# Designing a minibinder for an Amycolatopsis DUF3558 domain-containing protein

Target sequence: MLASAVLCAGCQSASASAHYPASIDACKLPGPNVRTQLAPGTVEISPDSVKTADPKVVPEDRSTEGNDLTSCKRLFARDLGGGKPDLQDYRLVTIAVVRFTDSDAGTAAAQATQLMTDALGDHSGVRLATGVGDEAGFSEQWAAVRSGNVVLSVAIADGGTEAALIPPATLDNVQAMVTDMTSTLQRDYQG

Starting binder: MEEKRKRVKFKFKFNGVEMSLTFNFIVNTEGSMRFFGFIIRMMLDYLKSFDPDASAEITEIEE

Predicted complex (target, then binder):
Amino acid sequence: MLASAVLCAGCQSASASAHYPASIDACKLPGPNVRTQLAPGTVEISPDSVKTADPKVVPEDRSTEGNDLTSCKRLFARDLGGGKPDLQDYRLVTIAVVRFTDSDAGTAAAQATQLMTDALGDHSGVRLATGVGDEAGFSEQWAAVRSGNVVLSVAIADGGTEAALIPPATLDNVQAMVTDMTSTLQRDYQG
Amino acid sequence: MEEKRKRVKFKFKFNGVEMSLTFNFIVNTEGSMRFFGFIIRMMLDYLKSFDPDASAEITEIEE
Repeated sequence: MLASAVLCAGCQSASASAHYPASIDACKLPGPNVRTQLAPGTVEISPDSVKTADPKVVPEDRSTEGNDLTSCKRLFARDLGGGKPDLQDYRLVTIAVVRFTDSDAGTAAAQATQLMTDALGDHSGVRLATGVGDEAGFSEQWAAVRSGNVVLSVAIADGGTEAALIPPATLDNVQAMVTDMTSTLQRDYQG
Repeated sequence: MEEKRKRVKFKFKFNGVEMSLTFNFIVNTEGSMRFFGFIIRMMLDYLKSFDPDASAEITEIEE
């Protein structure tokens, strides 16, 4: 009579309990159509490259306290037509990935869970979702998702003289974007 | 102890305009402060590559 053996059946329902042993390129997490989802009605700009079609990958190699932090930063301006940027109205989208690198996968996942708990606080003003990683929460300007030892987050800053003309991100848009990025993470970076 | 709910707004001054981001949570742990500080630092550093005079400030907003 061993009730302990019965407890393992519930563990199999956590199929998204992944482990990510390698550095994650945050700029490659959004799928190929993400520009139209991230910042509709805009054109991406860079310091040297109004003409650049590709955002630069800028991974941050900051291994402290047993984690890797990487990010992707993309700046968009309102499109005046034909790809001409309105340099007075902007959206900045930042994707940040924290991967906990402890060799014990259980410890790394617990650290990611704690960061997720910190990021979601008391859940006020945050929509929680199932089926996006192990845990997910979001609002109109940011989201966080945990999958195993990784916390993926998105932050959106808007502003300018007529920033209201850039359509506001919606909870559904943020959720769709983060779901897409989580799928890429799970497909391409699992060990 | 009663915890006031605080929404935190980050404002960036960039290229003559103001941009903002609001977090809807209580930031009260070293972990969460470090994490969001990292995000804001990364955002500001990128904006400075366009406008070296870009700056950021934090404002608490009560519900």

Every structure and binding outcome here is predicted by computation, not measured.

## Trial 1

Q: Does predicted binding survive F12->L, E18->R and L47->V intact?

A: No, it weakens sharply. Binder F12 rests against target A157, binder L47 meets target L75 and L92, and binder E18 forms a backbone hydrogen bond with target G160. None of their replacements keeps a lasting contact, and the binder moves. Shrinking two hydrophobic side chains may loosen the fit, though no swap is tested alone.

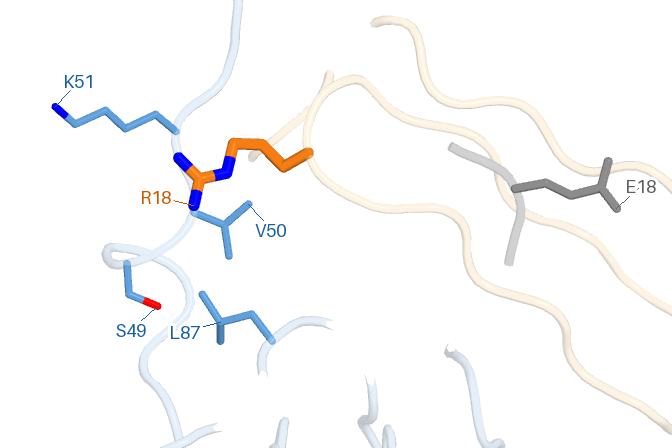
E18->R near target S49, V50, K51 and L87, with the old binder laid onto the new pose, the old side chain gray, the new one orange and target residues blue. Each close-up shows one of several predicted models, with close polar atoms joined by dashes; only those that persist from model to model count as bonds in the text.

## Trial 2

Q: Are S20->E and S32->D predicted to be harmful or helpful to the complex?

A: Very harmful. Binder S20 bonds through its backbone to target Q141 and D158, while binder S32, in the helix, lies against target D118. The variant cannot be placed reliably, so its contacts are unknown. Putting negative charges beside two target aspartates plausibly causes repulsion.

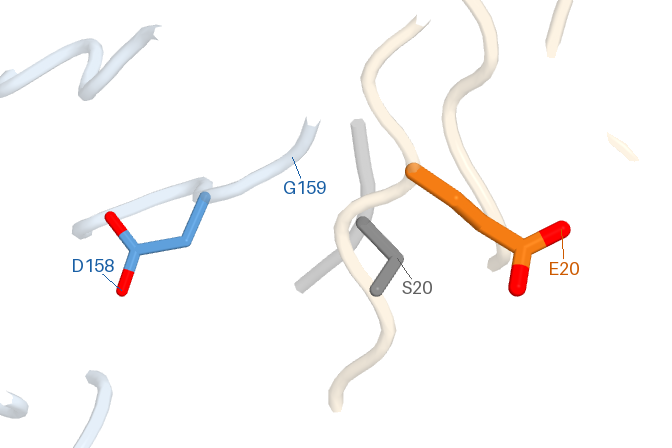
S20->E near target D158 and G159, with the variant laid onto the earlier pose.

## Trial 3

Q: With F35->L and I39->A, is the binder expected to hold the target any differently?

A: Yes, it loses much of its hold. The ring of binder F35 reaches target V98, L115 and S153, whereas leucine only grazes L115. Binder I39 brushes target A96, S153 and A155, and alanine loses even that. Together, the smaller side chains probably leave this largely hydrophobic patch underfilled.

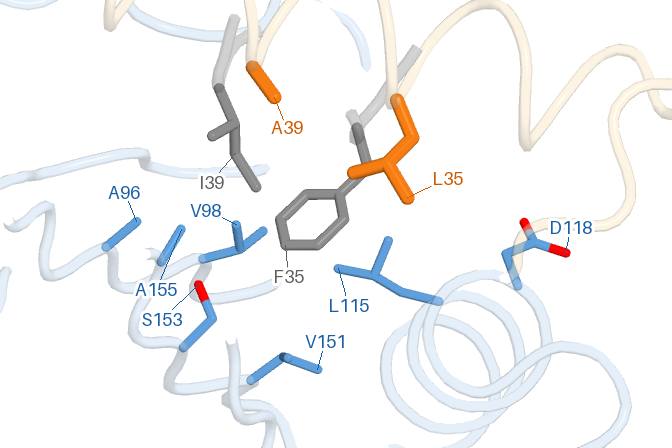
F35->L and I39->A near target A96, V98, L115, S153 and A155.

## Trial 4

Q: What's the verdict on E3->P and F36->H?

A: Favourable: predicted binding improves greatly, and both swaps carry forward in the new incumbent, the best design so far. Binder F36 lies against target A119; histidine instead sits against target W142 and hydrogen-bonds to it. Binder P3 skims target D122 and S124, where glutamate had no lasting contact.

The binder also resettles, moving its F12 from target A157 to L75, and its F14 from target L75 and Y90 to I45 and L87. A ring that can hydrogen-bond may favour this seating, but the proline could share the credit.

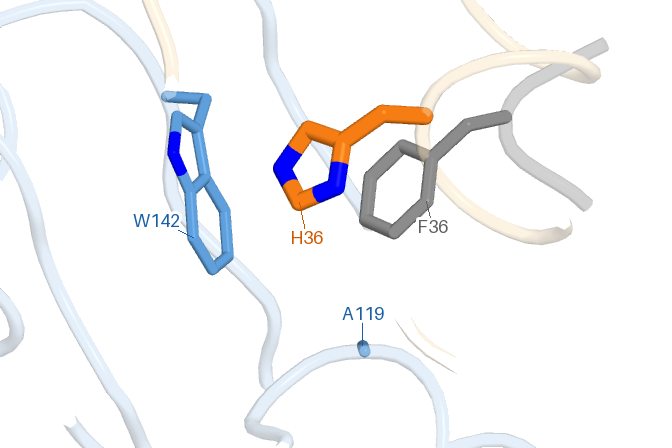
F36->H beside target A119 and W142.

## Trial 5

Q: Do L21->I and R41->N help, hurt or leave predicted binding alone?

A: They are about neutral, so the incumbent stays. On the binder's second strand, isoleucine keeps L21's contacts with target Y90, L92 and A157 but gives up L75, R91 and D158. Binder R41 only brushes target E60, so asparagine has little to lose. The retained hydrophobic contacts seem sufficient.

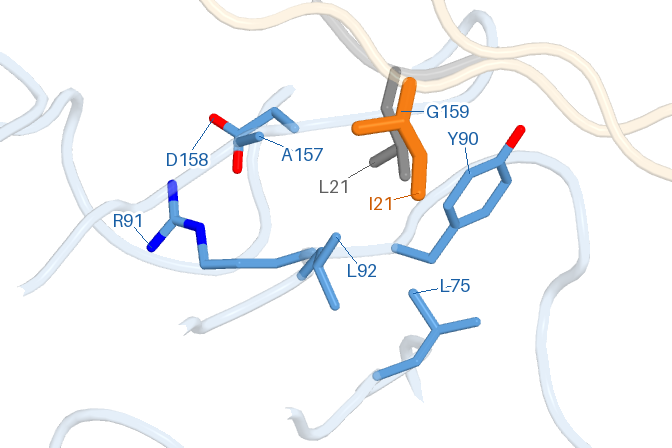
L21->I among target L75, Y90, R91, L92, A157 and D158.

## Trial 6

Q: Do T29->I, S32->N and M43->L undermine the incumbent's predicted binding?

A: Yes, severely. Binder M43 stretches from the helix across target L92, T94, A155 and A157, while branched leucine meets only L92. Binder I29 loses threonine's contact with target G121, although binder N32 still bonds to target D118's backbone. The binder slips, pulling its F12 and F14 from their partners. Leucine's shorter reach is one possible cause.

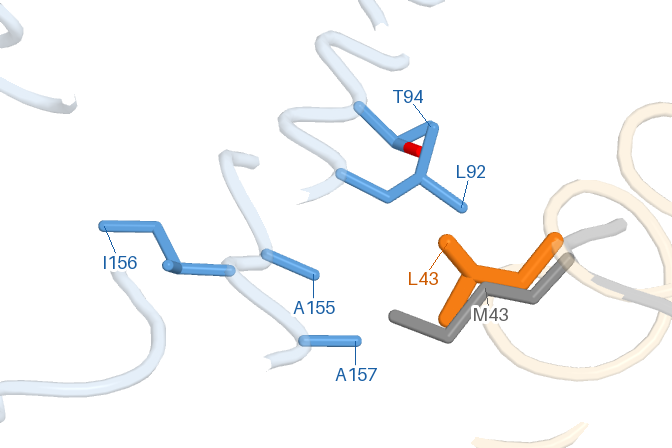
M43->L facing target L92, T94, A155 and A157.

## Trial 7

Q: Does modelled binding come through R34->H and F50->R intact?

A: No, it weakens. Binder R34 trades its salt bridge with target D118 for histidine contacts with target P59 and R62. Binder F50 covers target I45, S46, P47 and L75, but arginine merely skims target S46 and D48. A charged side chain likely suits that greasy patch poorly, and the lost salt bridge may add to the cost.

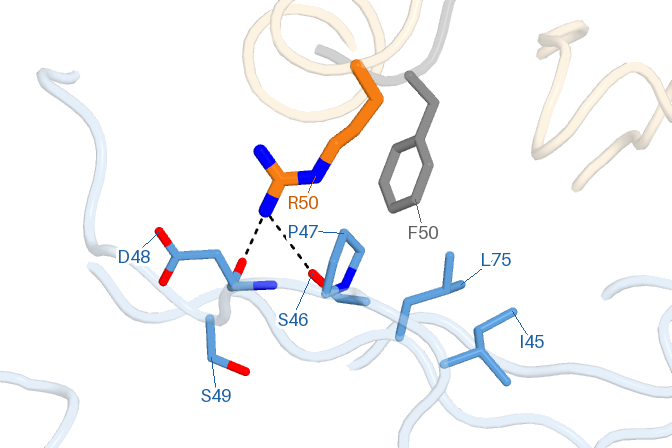
F50->R near target I45, S46, P47, D48 and L75.

## Trial 8

Q: Are F23->Q and S32->N harmful or helpful to the modelled complex?

A: Harmful. Binder F23 nestles against target Q141, W142 and A155, whereas glutamine makes only slight contact with W142. Binder N32 again bonds to target D118's backbone. The binder's F12 and F14 slide back to their starting partners, target A157 and L75, suggesting that the ring at binder position 23 helps hold the incumbent's seating.

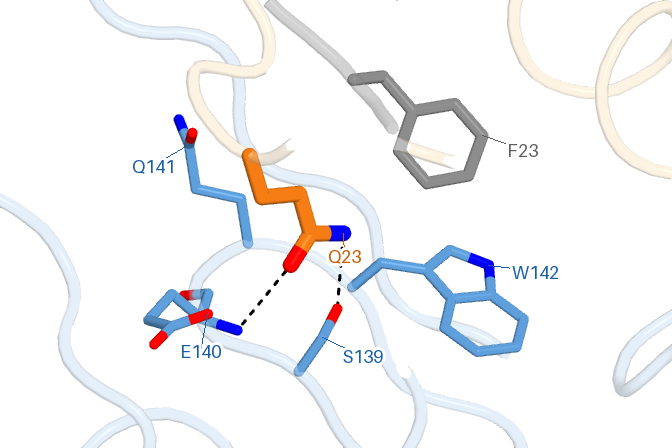
F23->Q near target Q141 and W142, with the old binder laid onto the new pose.

## Trial 9

Q: If we swap in N28->K and M43->L, does the predicted hold change?

A: Yes, it becomes much weaker. Binder N28, in a loop, touches target G121 and hydrogen-bonds to both the backbone and side chain of target D122. Lysine replaces these bonds with a salt bridge to D122. Binder L43 reaches target L92 and T94 but again misses A155 and A157. The salt bridge apparently cannot offset the combined losses.

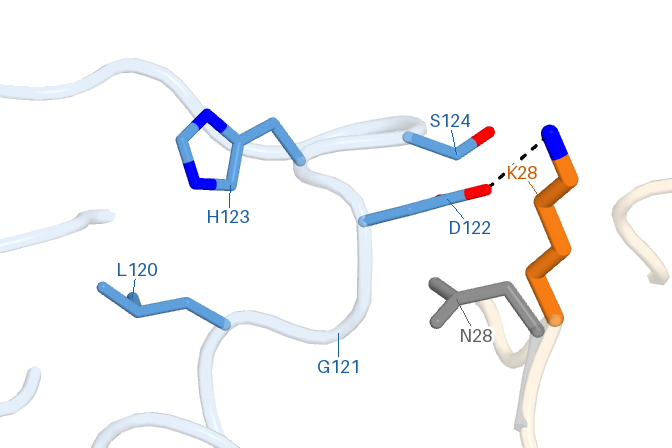
N28->K beside target G121, D122, H123 and S124.

## Trial 10

Q: What's the verdict on R41->L, M43->H and S49->I?

A: Unfavourable, with weaker predicted binding. Binder H43 keeps methionine's contacts with target L92 and A155 and hydrogen-bonds to T94, but loses A157. Binder L41 drops a faint contact with target E60, and binder I49 touches target P47 as serine did. A rigid ring may fit worse than flexible methionine, though these modest changes leave the cause unclear.

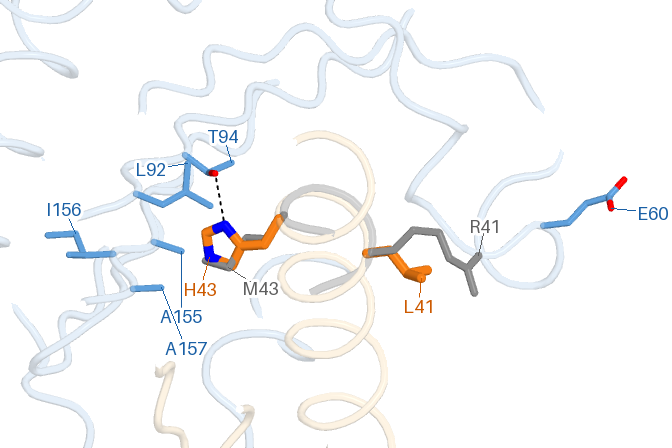
M43->H and R41->L with target E60, L92, T94, A155 and A157.

## Trial 11

Q: Rate S20->L, G31->Y and F50->V: are they expected to help, hurt or be neutral?

A: They hurt. Valine at binder position 50 touches target P47 and V50 but loses phenylalanine's contacts with I45, S46 and L75. Binder Y31 meets target G121, where glycine grazed D118. The binder slides toward its starting arrangement, with its position 20 backbone bonding to target Q141 and D158 instead of Y90. Being hydrophobic may not suffice at position 50 without the ring's breadth.

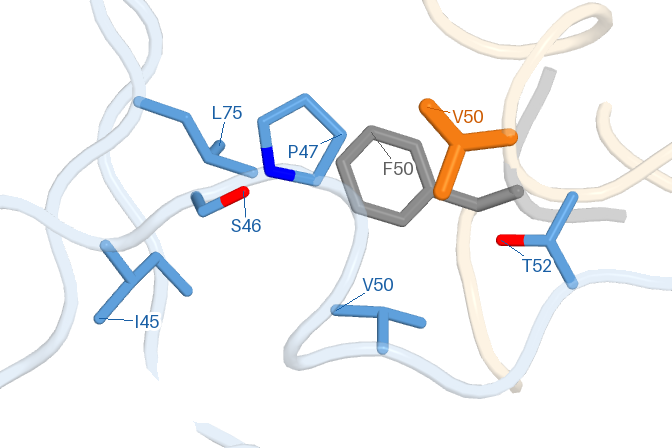
F50->V near target I45, S46, P47, V50 and L75.

## Trial 12

Q: Do F14->Y, S20->T and N28->D undermine what the incumbent does well?

A: No, they build on it: predicted binding improves, and all three carry forward in the new incumbent. Binder Y14 keeps the contacts with target I45 and L87, and binder T20 keeps the backbone bond to target Y90.

Asparagine at binder position 28 bonded to target D122; aspartate bonds to the backbone of D122, H123 and S124, and to S124's side chain. A carboxylate accepts hydrogen bonds well, which may outweigh repulsion from D122. It is the likeliest contributor, though it is not tested alone.

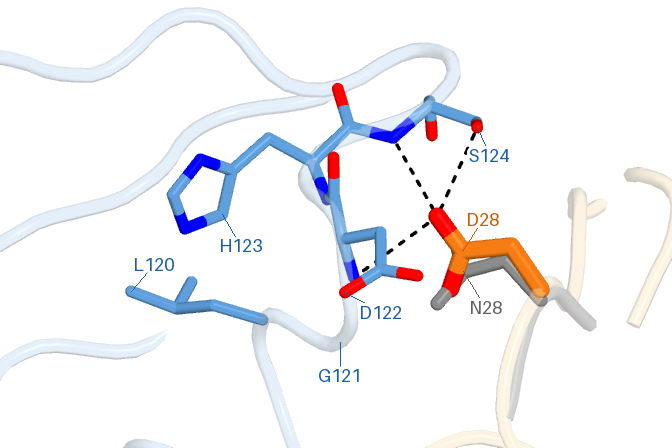
N28->D beside target G121, D122, H123 and S124.

## Trial 13

Q: Does predicted binding survive L21->F, S49->R and F50->M intact?

A: No, it falls steeply. Binder F21 keeps leucine's contacts and adds target L75. However, binder M50 makes no lasting contact, and binder R49 loses serine's contact with target P47 and its bond to target K51's backbone. Helix contacts with target D54 and P55 also vanish, so the damage probably starts at the helix's end.

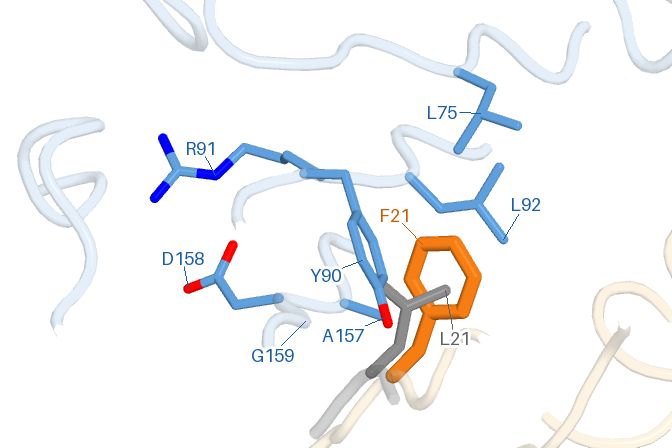
L21->F among target L75, Y90, R91, L92, A157 and D158.

## Trial 14

Q: Are F23->I and F25->K predicted to harm or help the complex?

A: They harm it greatly. Binder I23 retains target W142 but loses Q141 and A155. Binder F25 only brushes target W142, and lysine only brushes target S124. As with glutamine at position 23, the binder's first strand slides back, again suggesting that the missing ring matters.

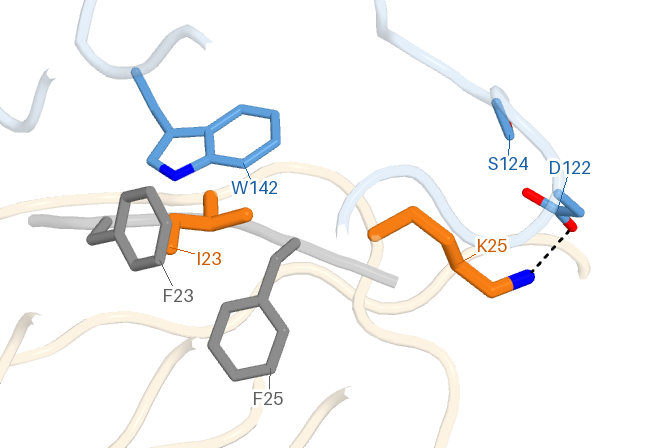
F23->I and F25->K near target D122, S124 and W142, with the old binder laid onto the new pose.

## Trial 15

Q: With V17->H and T22->I, does the modelled binder hold on any differently?

A: Not really, so the incumbent stays. Binder H17 touches target L87 just as valine does. Binder I22 preserves threonine's bonds to target Q141 and D158. These run through the binder's backbone, which probably explains why the side chain can change.

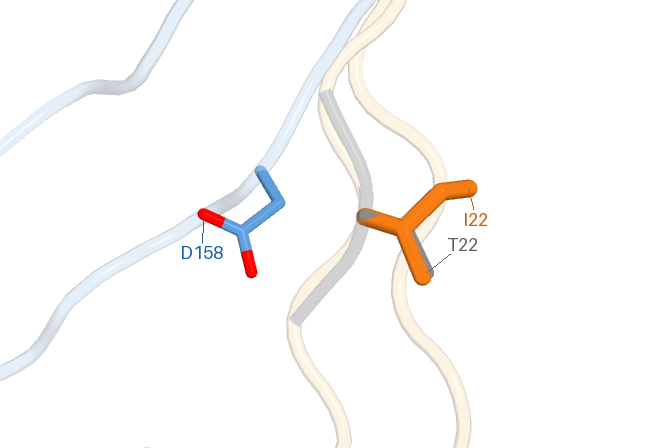
T22->I beside target D158.

## Trial 16

Q: What's the verdict on F23->W, T29->S and M43->Q?

A: Neutral. Predicted binding is about unchanged, and the swaps are not kept. Binder W23 preserves phenylalanine's contacts and adds target A157, while binder S29 has looser loop contacts than threonine. Binder Q43 keeps target L92 and T94, hydrogen-bonding to T94, but loses A155. Unbranched glutamine may mimic methionine's shape, or tryptophan may mask a loss.

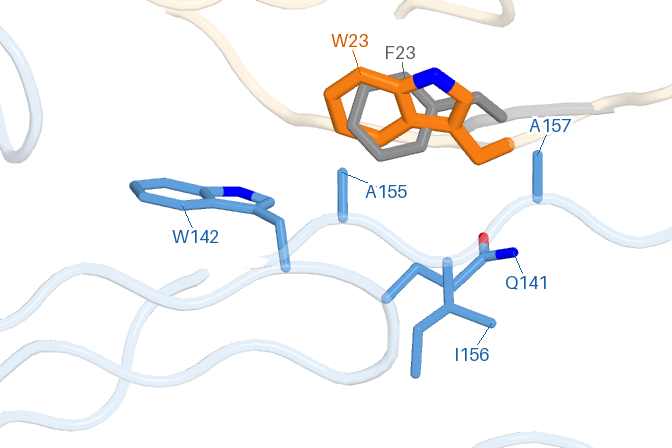
F23->W against target Q141, W142, A155 and A157.

## What the target wants

The best design comes from trial 12 and carries E3->P, F14->Y, S20->T, N28->D and F36->H. Its modelled interface is confident, and its predicted binding is far better than the start's.

Final binder: MEPKRKRVKFKFKYNGVEMTLTFNFIVDTEGSMRFHGFIIRMMLDYLKSFDPDASAEITEIEE

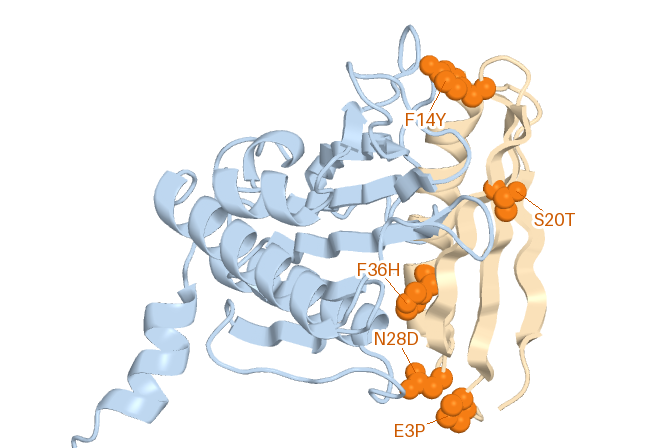
The final complex, with the target pale blue, the binder pale orange and side chains that differ from the start as orange spheres.

Most swaps come in groups, so advice on single positions is inference. The predictions favour aromatic rings at binder position 23, against target Q141, W142 and A155, and at position 50, over target I45, P47 and L75. They also favour bulky side chains at binder positions 12, 14 and 35, leucine or isoleucine at 21, and a flexible, unbranched residue at 43 reaching target L92 and T94.

The favoured polar contacts are binder H36 with target W142, binder D28 with the target's D122 to S124 loop, and binder R34 with target D118. Binder positions 17 and 22 appear tolerant, provided the strand keeps its backbone pairing.

The predictions argue against shrinking the hydrophobic anchors, replacing the rings at binder positions 23 and 50 with non-aromatic residues, using leucine at 43, or making positions 20 and 32 acidic together.